Client: My target is a secretion system C-terminal sorting domain-containing protein from unclassified Flavobacteriaceae: MSCLGLAAQQEAVESFNKNSEEKLAFQLYPNPMTGNTLNIVSDHTGLMSVLVVNILGEVVYETTTYEHFITPNNLKAGIYIVKIMRGGRQGLGRLVVP

My starting antibody Fv, numbered sequentially along each chain, is: VH: QVQLVQSGAEVKKPGASVKVSCKASGYTFTNGAINWMRQAPGQGLEWMGWIIVGIRLTTYADKFQGRVTFTLDTSISTAYMELSRLRSDDTAVYYCARFEEDDNDKWKSYWGQGTLVTVSS VL: DVVMTQSPLSLPVTLGQPASISCRSSQSLLDEAGETYLHWYLQKPGQSPQLLIYLVSNRASGVPDRFSGSGSGTDFTLKISRVEAEDVGVYYCMQNLNMPITFGQGTKLEIK

Predicted starting complex, target first:
Amino acid sequence: MSCLGLAAQQEAVESFNKNSEEKLAFQLYPNPMTGNTLNIVSDHTGLMSVLVVNILGEVVYETTTYEHFITPNNLKAGIYIVKIMRGGRQGLGRLVVP
Amino acid sequence: QVQLVQSGAEVKKPGASVKVSCKASGYTFTNGAINWMRQAPGQGLEWMGWIIVGIRLTTYADKFQGRVTFTLDTSISTAYMELSRLRSDDTAVYYCARFEEDDNDKWKSYWGQGTLVTVSS
Amino acid sequence: DVVMTQSPLSLPVTLGQPASISCRSSQSLLDEAGETYLHWYLQKPGQSPQLLIYLVSNRASGVPDRFSGSGSGTDFTLKISRVEAEDVGVYYCMQNLNMPITFGQGTKLEIK
Repeated sequence: MSCLGLAAQQEAVESFNKNSEEKLAFQLYPNPMTGNTLNIVSDHTGLMSVLVVNILGEVVYETTTYEHFITPNNLKAGIYIVKIMRGGRQGLGRLVVP
Repeated sequence: QVQLVQSGAEVKKPGASVKVSCKASGYTFTNGAINWMRQAPGQGLEWMGWIIVGIRLTTYADKFQGRVTFTLDTSISTAYMELSRLRSDDTAVYYCARFEEDDNDKWKSYWGQGTLVTVSS
Repeated sequence: DVVMTQSPLSLPVTLGQPASISCRSSQSLLDEAGETYLHWYLQKPGQSPQLLIYLVSNRASGVPDRFSGSGSGTDFTLKISRVEAEDVGVYYCMQNLNMPITFGQGTKLEIK
């Protein structure tokens, strides 16, 4: 219950991922994102759709790519939820931008 | 201009359900969250949960888990809150709200006009 | 849940005089990215709440500069340098760092 206040958002993300019928396994790095590039390594390939959502629920970045990374320029410091769809599967991840 | 317009007041008996609508206009409905709050007569504000529309992620406050459901109809830019197994202490004004950050990094809030739900036998 | 405690709960003020409202959170509202998620709302009689101050000290659009916010960690203050009749209502602090979002109990500001 300390500075881990983001644990409730993490629980929602984890619950969504566990309950998804078409779950995508993936990792985001570096996290915290210390540069302009976020790597998204998943167990599937093909066209990847990415949405980045801020703490207010607004979409602040959206892209579609065949790459294994995105370059979300101009993200302010903060906590974000990243939605990824690839190969007919989807998942959510938590991103920290220092 | 961003606007949230809620359905009208309701009177319900204990054990019934109520479904409150929140019609959004003036922005891209799929970009943002709809928050639900309530305020019992003479009392403070209480957050019930939210739905992040673009990613369809719902979070319910623990107090309402199991009794509340948030749904959407994106074709008419409308969010719904359904509260079941109503009790007299569910009598309150229910609000939907959107929080956003504009192009100048200014935060804004938009609230519906409120929907009074009265639960009495 | 993060408990938000306001004081005073009732605040009678003479027109033109300053007012100050305190809010204390049961946990730090500072996140890993260095932002502090404390906000102030005003609910005027018969109206929906409206945002006054976000992220501790930033005035929302259209909010007069007589309103200011300050604080850090767990202790926060809203100040009104010169109270006007239109400032009557209930003031709430709110945090959205931790789910559930929680509000203070409210401070009712009245002109005496």

How does it sit?

Consultant: The structures and outcomes here are all computed predictions, unverified by measurement. The antibody surrounds the target loop from Ile55 to Val59. VL Tyr37 and VH Trp107 cover target Ile55 and Leu56, while VH Asn31 and Gly32 hydrogen-bond to the loop's backbone. Salt bridges reach target Glu58, Lys76 and Arg94.

Client: VH Glu101 pairs with target Lys76 and makes a backbone hydrogen bond to the like-charged target Glu58. Good or bad for binding: arginine in its place?

Consultant: Bad, by prediction. No reliable pose emerges, so I can only infer that trading attraction to Lys76 for repulsion is costly.

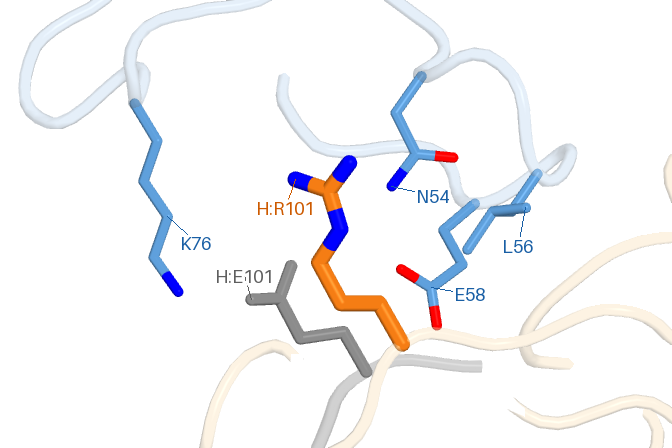
Arginine (orange) in place of VH Glu101 (gray), with target Glu58 and Lys76 in blue. In every panel, a dashed line is a polar contact in that particular model; the text goes by what most predictions agree on, which may be fewer bonds.

Client: VL Pro100 has no stable target contact. Would arginine there tighten or loosen the grip?

Consultant: Tighten it greatly, the predictions say, making this the current lead. Arginine finds no stable contact either, but VH Ile55 gains target Val53, and VL Met99 moves from target Ala8 to Ile81. Removing proline may let CDR-L3 settle differently.

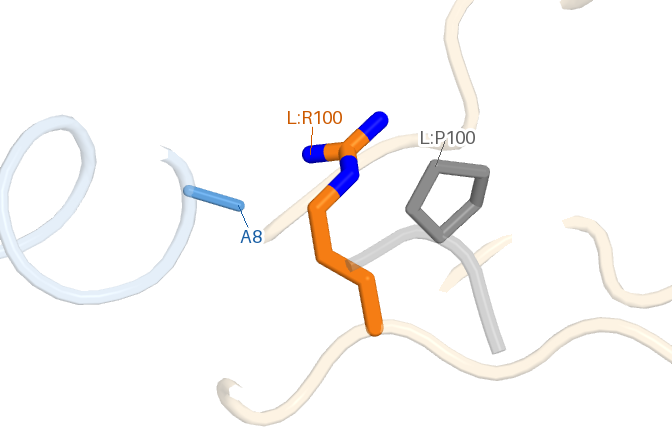
Arginine in place of VL Pro100, with target Ala8.

Client: VH Ala33 grazes target Leu56 and Gly57. Is the variant with leucine there affinity-enhancing, affinity-reducing or neutral?

Consultant: Strongly affinity-reducing, as modelled. Leucine presses against both, but VH Trp50 loses target Leu56 and VH Arg98 loses its salt bridge to target Glu58. The bulk probably disturbs its neighbours.

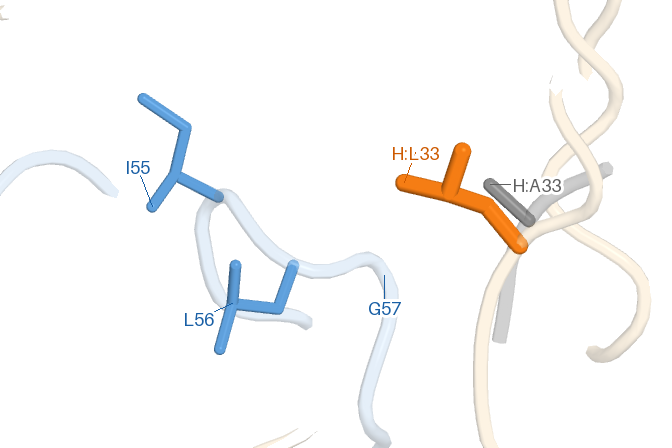
Leucine in place of VH Ala33, with target Leu56 and Gly57.

Client: VL Ala33 rests on target Ala77 and Gly78, and VL Tyr37 on target Ile55. Good or bad: leucine in place of Ala33 and valine in place of Tyr37?

Consultant: Predicted to be very bad. Leucine keeps only Gly78, valine has no lasting contact, and VH Trp50 leaves target Leu56. Valine may be too short, though either edit could be responsible.

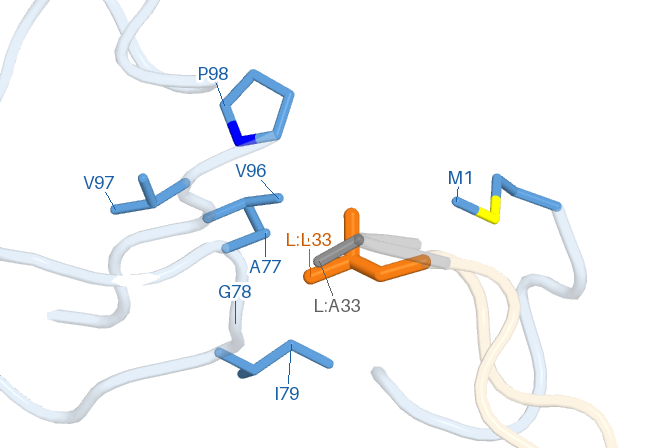
Leucine in place of VL Ala33, with target Ala77 and Gly78.

Client: VL Glu32 lies against target Ile79 and Val96 and pairs with target Arg94. Would threonine in its place tighten or loosen the grip?

Consultant: The expected effect is to loosen it. Threonine only brushes the two hydrophobic residues and loses the salt bridge, suggesting that both reach and charge matter.

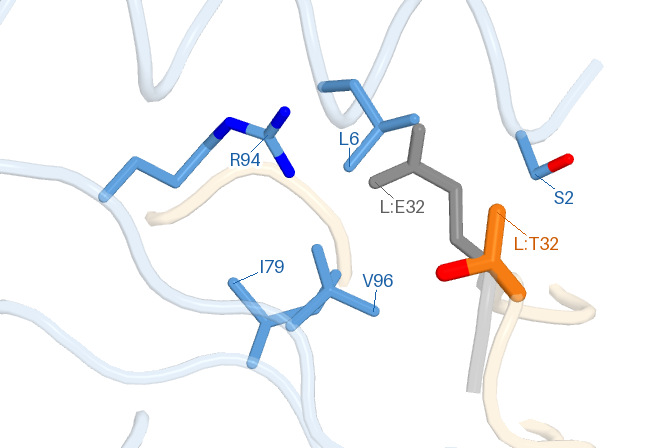
Threonine in place of VL Glu32, with target Ile79, Arg94 and Val96.

Client: VH Glu100 sits near target Glu58, while VL Glu35 has no consistent contact. How would you classify serine in place of Glu100 with isoleucine in place of Glu35?

Consultant: Affinity-enhancing, by prediction, and both join the current lead. Serine lightly touches target Leu56 and Glu58, and isoleucine target Ala77 and Gly78. The charge of VH Glu101 also stops crowding Glu58. Reduced repulsion is plausible, but neither edit is tested alone.

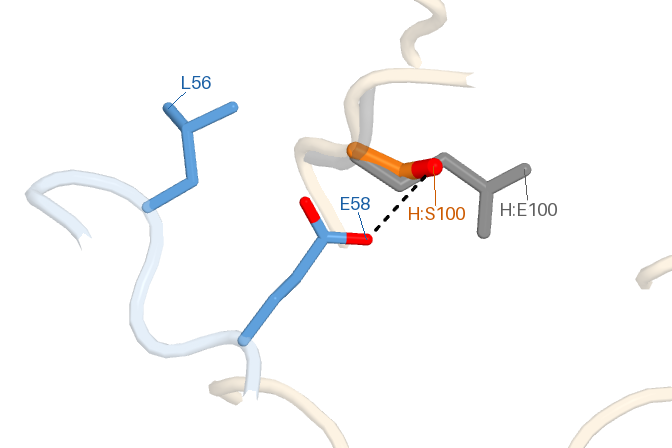
Serine in place of VH Glu100, with target Leu56 and Glu58.

Client: VL Gln27 hydrogen-bonds to target Gly5's backbone, and VL Arg100 now meets target Ala8. Good or bad: tryptophan in place of Gln27 and valine in place of Arg100?

Consultant: Neither, as computed, so the current lead stays. Tryptophan holds nothing steadily and valine skims Ala8, while gains and losses elsewhere may cancel. This hints that losing proline matters more than having arginine.

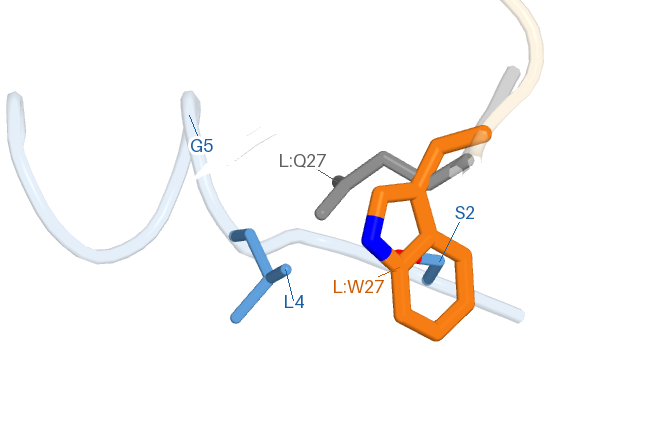
Tryptophan in place of VL Gln27, with target Leu4 and Gly5.

Client: VH Gly54 grazes target Leu51 and Lys83. VL Asn98 contacts target Gly5, Leu6 and Gln9, hydrogen-bonding to Gly5's backbone. Would phenylalanine in place of Gly54 and serine in place of Asn98 tighten or loosen the grip?

Consultant: Loosen it, as modelled. Phenylalanine settles against target Leu51 and Val59, but serine merely brushes target Ala8 and Gln9. Losing asparagine's contacts may outweigh the gain, or the ring may be too large.

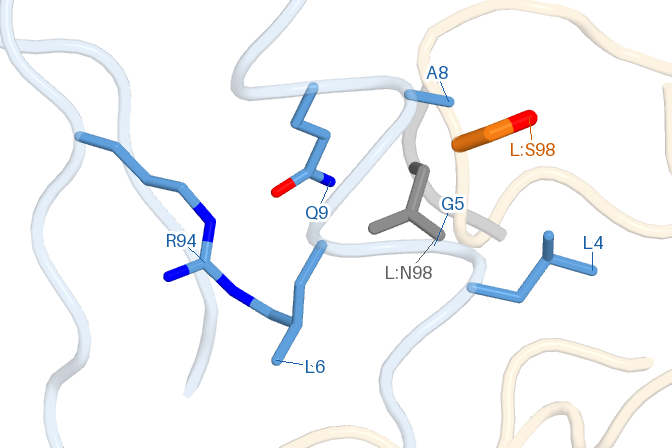
Serine in place of VL Asn98, with target Gly5, Ala8 and Gln9.

Client: VL Leu97 makes no lasting contact. How would you classify isoleucine in its place?

Consultant: Neutral for predicted affinity, and it is not kept. Isoleucine skims target Gln9 and Ile55, perhaps offsetting VL Asn98's loss of target Gly5 and VH Ile55's loss of target Leu92.

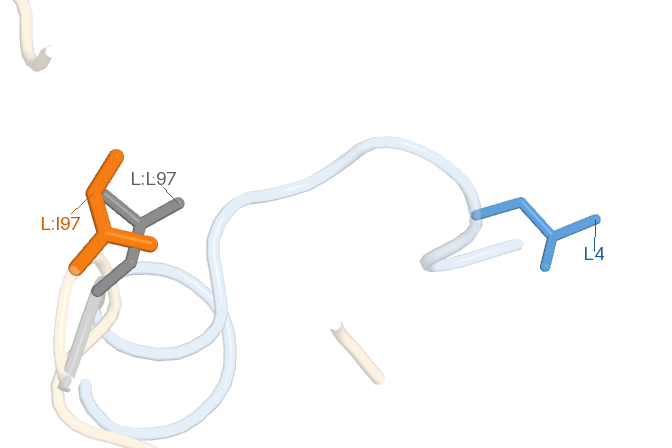
Isoleucine in place of VL Leu97, with target Leu4.

Client: Good or bad: glycine in place of VL Gln27, which bonds to target Gly5, and threonine in place of the unengaged VL Leu97?

Consultant: Neither, by prediction, leaving the current lead unchanged. Neither new residue holds the target, so glutamine's hydrogen bond appears dispensable.

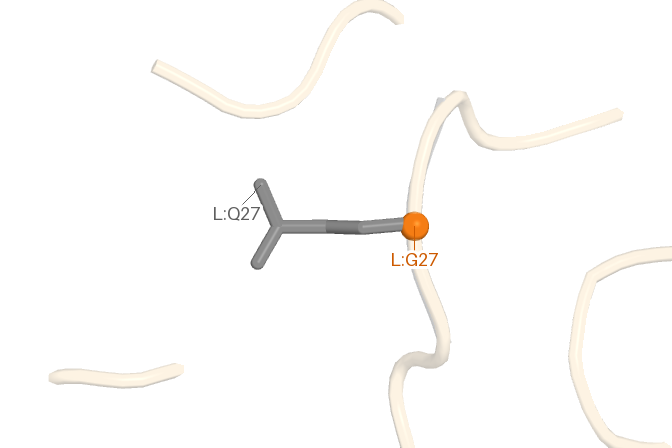
Glycine in place of VL Gln27, with the old binder overlaid on the new pose and no target residue near enough to draw.

Client: VH Phe99 and Ser100 both graze target Leu56 and Glu58. Would histidine in place of Phe99 and methionine in place of Ser100 tighten or loosen the grip?

Consultant: They are expected to loosen it. Both brush Leu56, and methionine also Glu58. Despite some gains elsewhere, VH Trp50 loses Leu56, VH Arg98 loses its salt bridge, and VH Glu101 again crowds Glu58. The pair probably unsettles CDR-H3.

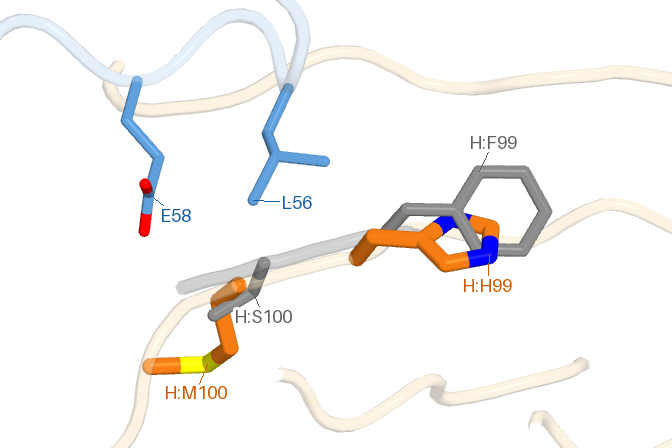
Histidine in place of VH Phe99 and methionine in place of VH Ser100, with target Leu56 and Glu58.

Client: VH Ile52 rests on target Gly57, and VL Asn98 on target Gly5, Leu6 and Gln9. How would you classify leucine in place of Ile52 with aspartate in place of Asn98?

Consultant: Affinity-reducing, as computed. Leucine keeps Gly57. Aspartate meets target Gly5, Ala8 and Gln9 without the hydrogen bond, perhaps because its side chain lacks a donor. Either edit could contribute.

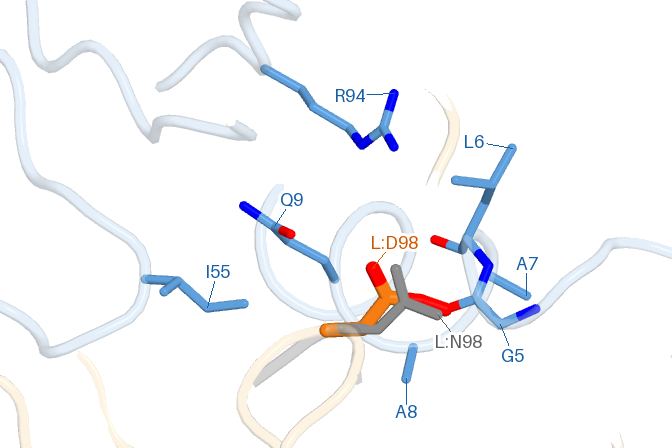
Aspartate in place of VL Asn98, with target Gly5, Ala8 and Gln9.

Client: VH Ser100 skims target Leu56 and Glu58, and VL Asn96 target Ile55 and Leu56. Good or bad: threonine in place of Ser100 and aspartate in place of Asn96?

Consultant: Very bad, the predictions say. Threonine hydrogen-bonds to Glu58, but VH Glu101's charge comes close again. Aspartate keeps asparagine's light contacts, and burying its charge beside hydrophobic residues may be costly, though the edits' effects cannot be separated.

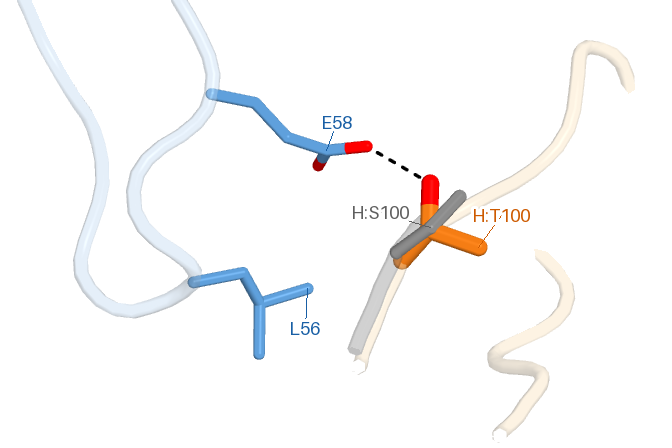
Threonine in place of VH Ser100, with target Leu56 and Glu58.

Client: Would leucine alone in place of VH Ile52, against target Gly57, tighten or loosen the grip?

Consultant: Loosen it, by prediction. Gly57 stays covered, but VH Trp50 loses target Leu56, VH Ile55 loses target Leu92, and VL Asn98 loses its hydrogen bond. Isoleucine's branching may help seat the wider interface.

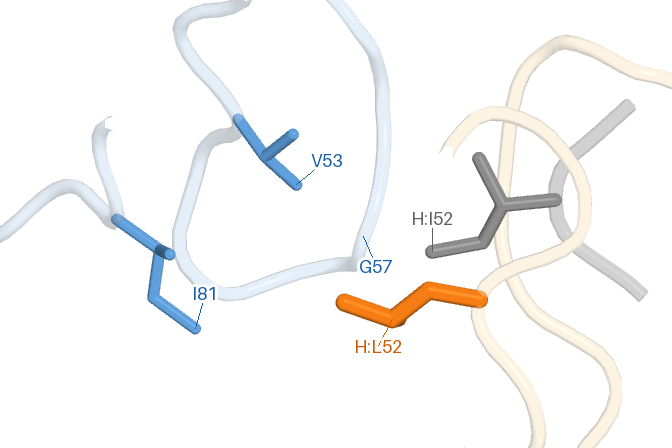
Leucine in place of VH Ile52, with target Val53, Gly57 and Ile81.

Client: How would you classify asparagine in place of that same VH Ile52, with histidine in place of VL Ala33, which rests on target Gly78?

Consultant: Strongly affinity-reducing, as modelled. Asparagine hydrogen-bonds to the target backbone at Gly57, and histidine at Val97 while adding packing. Yet VH Leu57 loses target Phe16 and VL Asp31 loses target Ile79. The new bonds may not repay the cost of burying polar groups.

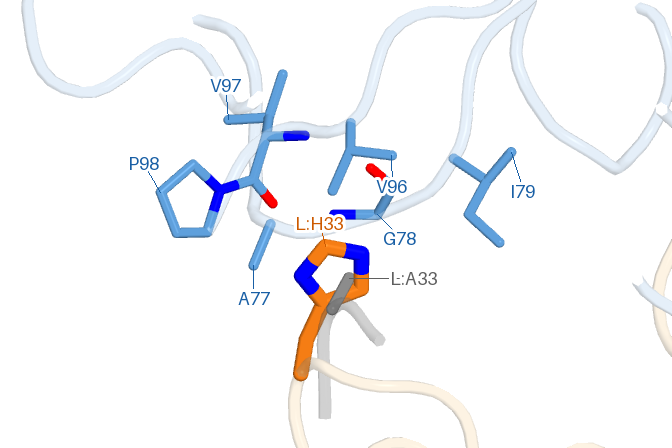
Histidine in place of VL Ala33, with target Gly78, Val96 and Val97.

Client: VH Gly54 grazes target Leu51 and Lys83, and VL Tyr37 covers target Ile55. Good or bad: valine in place of Gly54 and leucine in place of Tyr37?

Consultant: Good, by prediction, and both enter the current lead. Valine adds light contact with target Val53 and Val59, although VH Ile55 loses Val53. Leucine keeps target Ile55, which VH Trp107 now reaches too. The pair plausibly improves the hydrophobic fit.

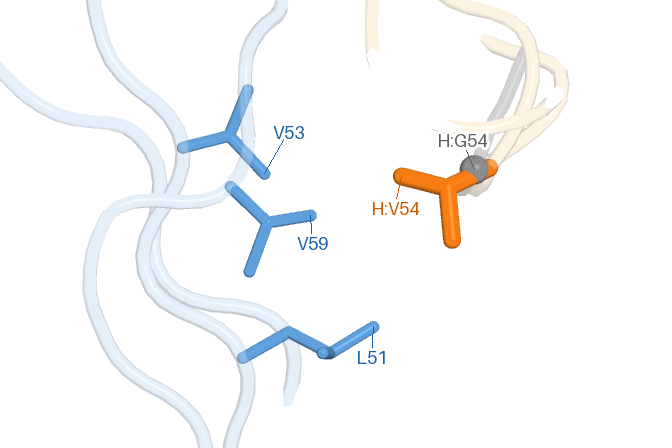
Valine in place of VH Gly54, with target Leu51, Val53 and Val59.

Client: VH Gly32 bonds backbone to backbone with target Gly57, and VH Ser100 now hydrogen-bonds to target Glu58. Would glutamate in place of Gly32 and aspartate in place of Ser100 tighten or loosen the grip?

Consultant: Loosen it, as computed. Both bonds go, although VH Ala33 takes over the one to Gly57. Both new acids sit near Glu58, which probably repels them.

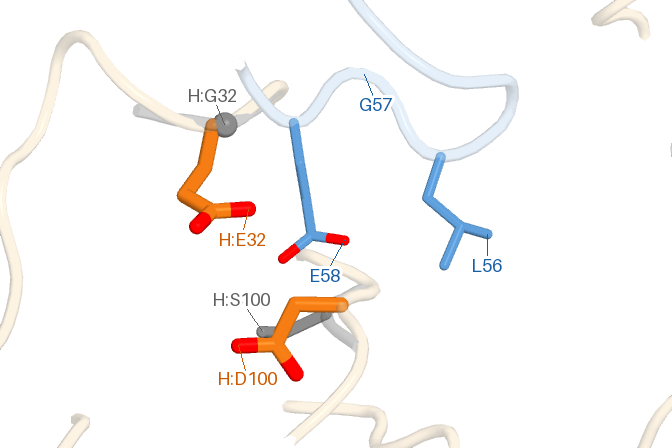
Glutamate in place of VH Gly32 and aspartate in place of VH Ser100, with target Gly57 and Glu58.

Client: Which design comes out best overall?

Consultant: The current lead, carrying VH Val54 and Ser100 with VL Ile35, Leu37 and Arg100. Its interface is confidently modelled, and its predicted binding is far better than the start's: VH: QVQLVQSGAEVKKPGASVKVSCKASGYTFTNGAINWMRQAPGQGLEWMGWIIVVIRLTTYADKFQGRVTFTLDTSISTAYMELSRLRSDDTAVYYCARFSEDDNDKWKSYWGQGTLVTVSS VL: DVVMTQSPLSLPVTLGQPASISCRSSQSLLDEAGITLLHWYLQKPGQSPQLLIYLVSNRASGVPDRFSGSGSGTDFTLKISRVEAEDVGVYYCMQNLNMRITFGQGTKLEIK

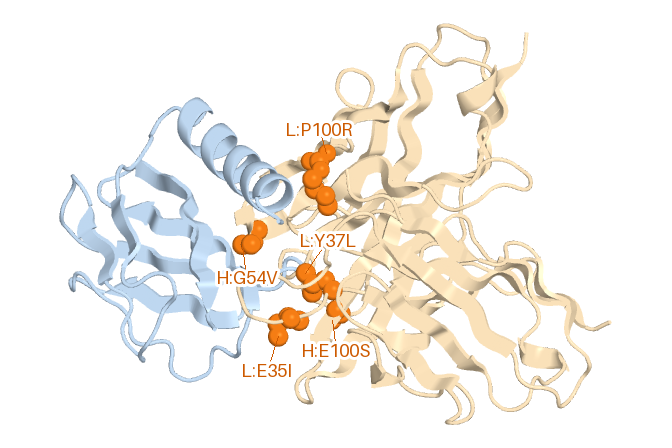
The final complex, with the target pale blue, the binder pale orange and the changed side chains as orange spheres.

Client: What does this target want from a binder?

Consultant: The predictions favor hydrophobic cover for target Ile55 and Leu56, supplied by VH Trp50, VH Trp107 and VL Leu37. Beside target Gly57 they favor isoleucine at VH 52 and small residues at VH 32 and 33. VH Ile55 and Leu57 extend the packing to target Leu92, and VL Asn98 offers an amide to target Gly5's backbone.

They also favor complementary charges: VH Arg98 for target Glu58, VH Glu101 and Asp105 for target Lys76, and VL Glu32 for target Arg94. They disfavor proline at VL 100 and bulk at VH 33. Paired edits suggest, less firmly, choosing serine at VH 100 and modest hydrophobic residues at VH 54 and VL 35, keeping VL 33 small, and avoiding extra acids near target Glu58 or its hydrophobic neighbours.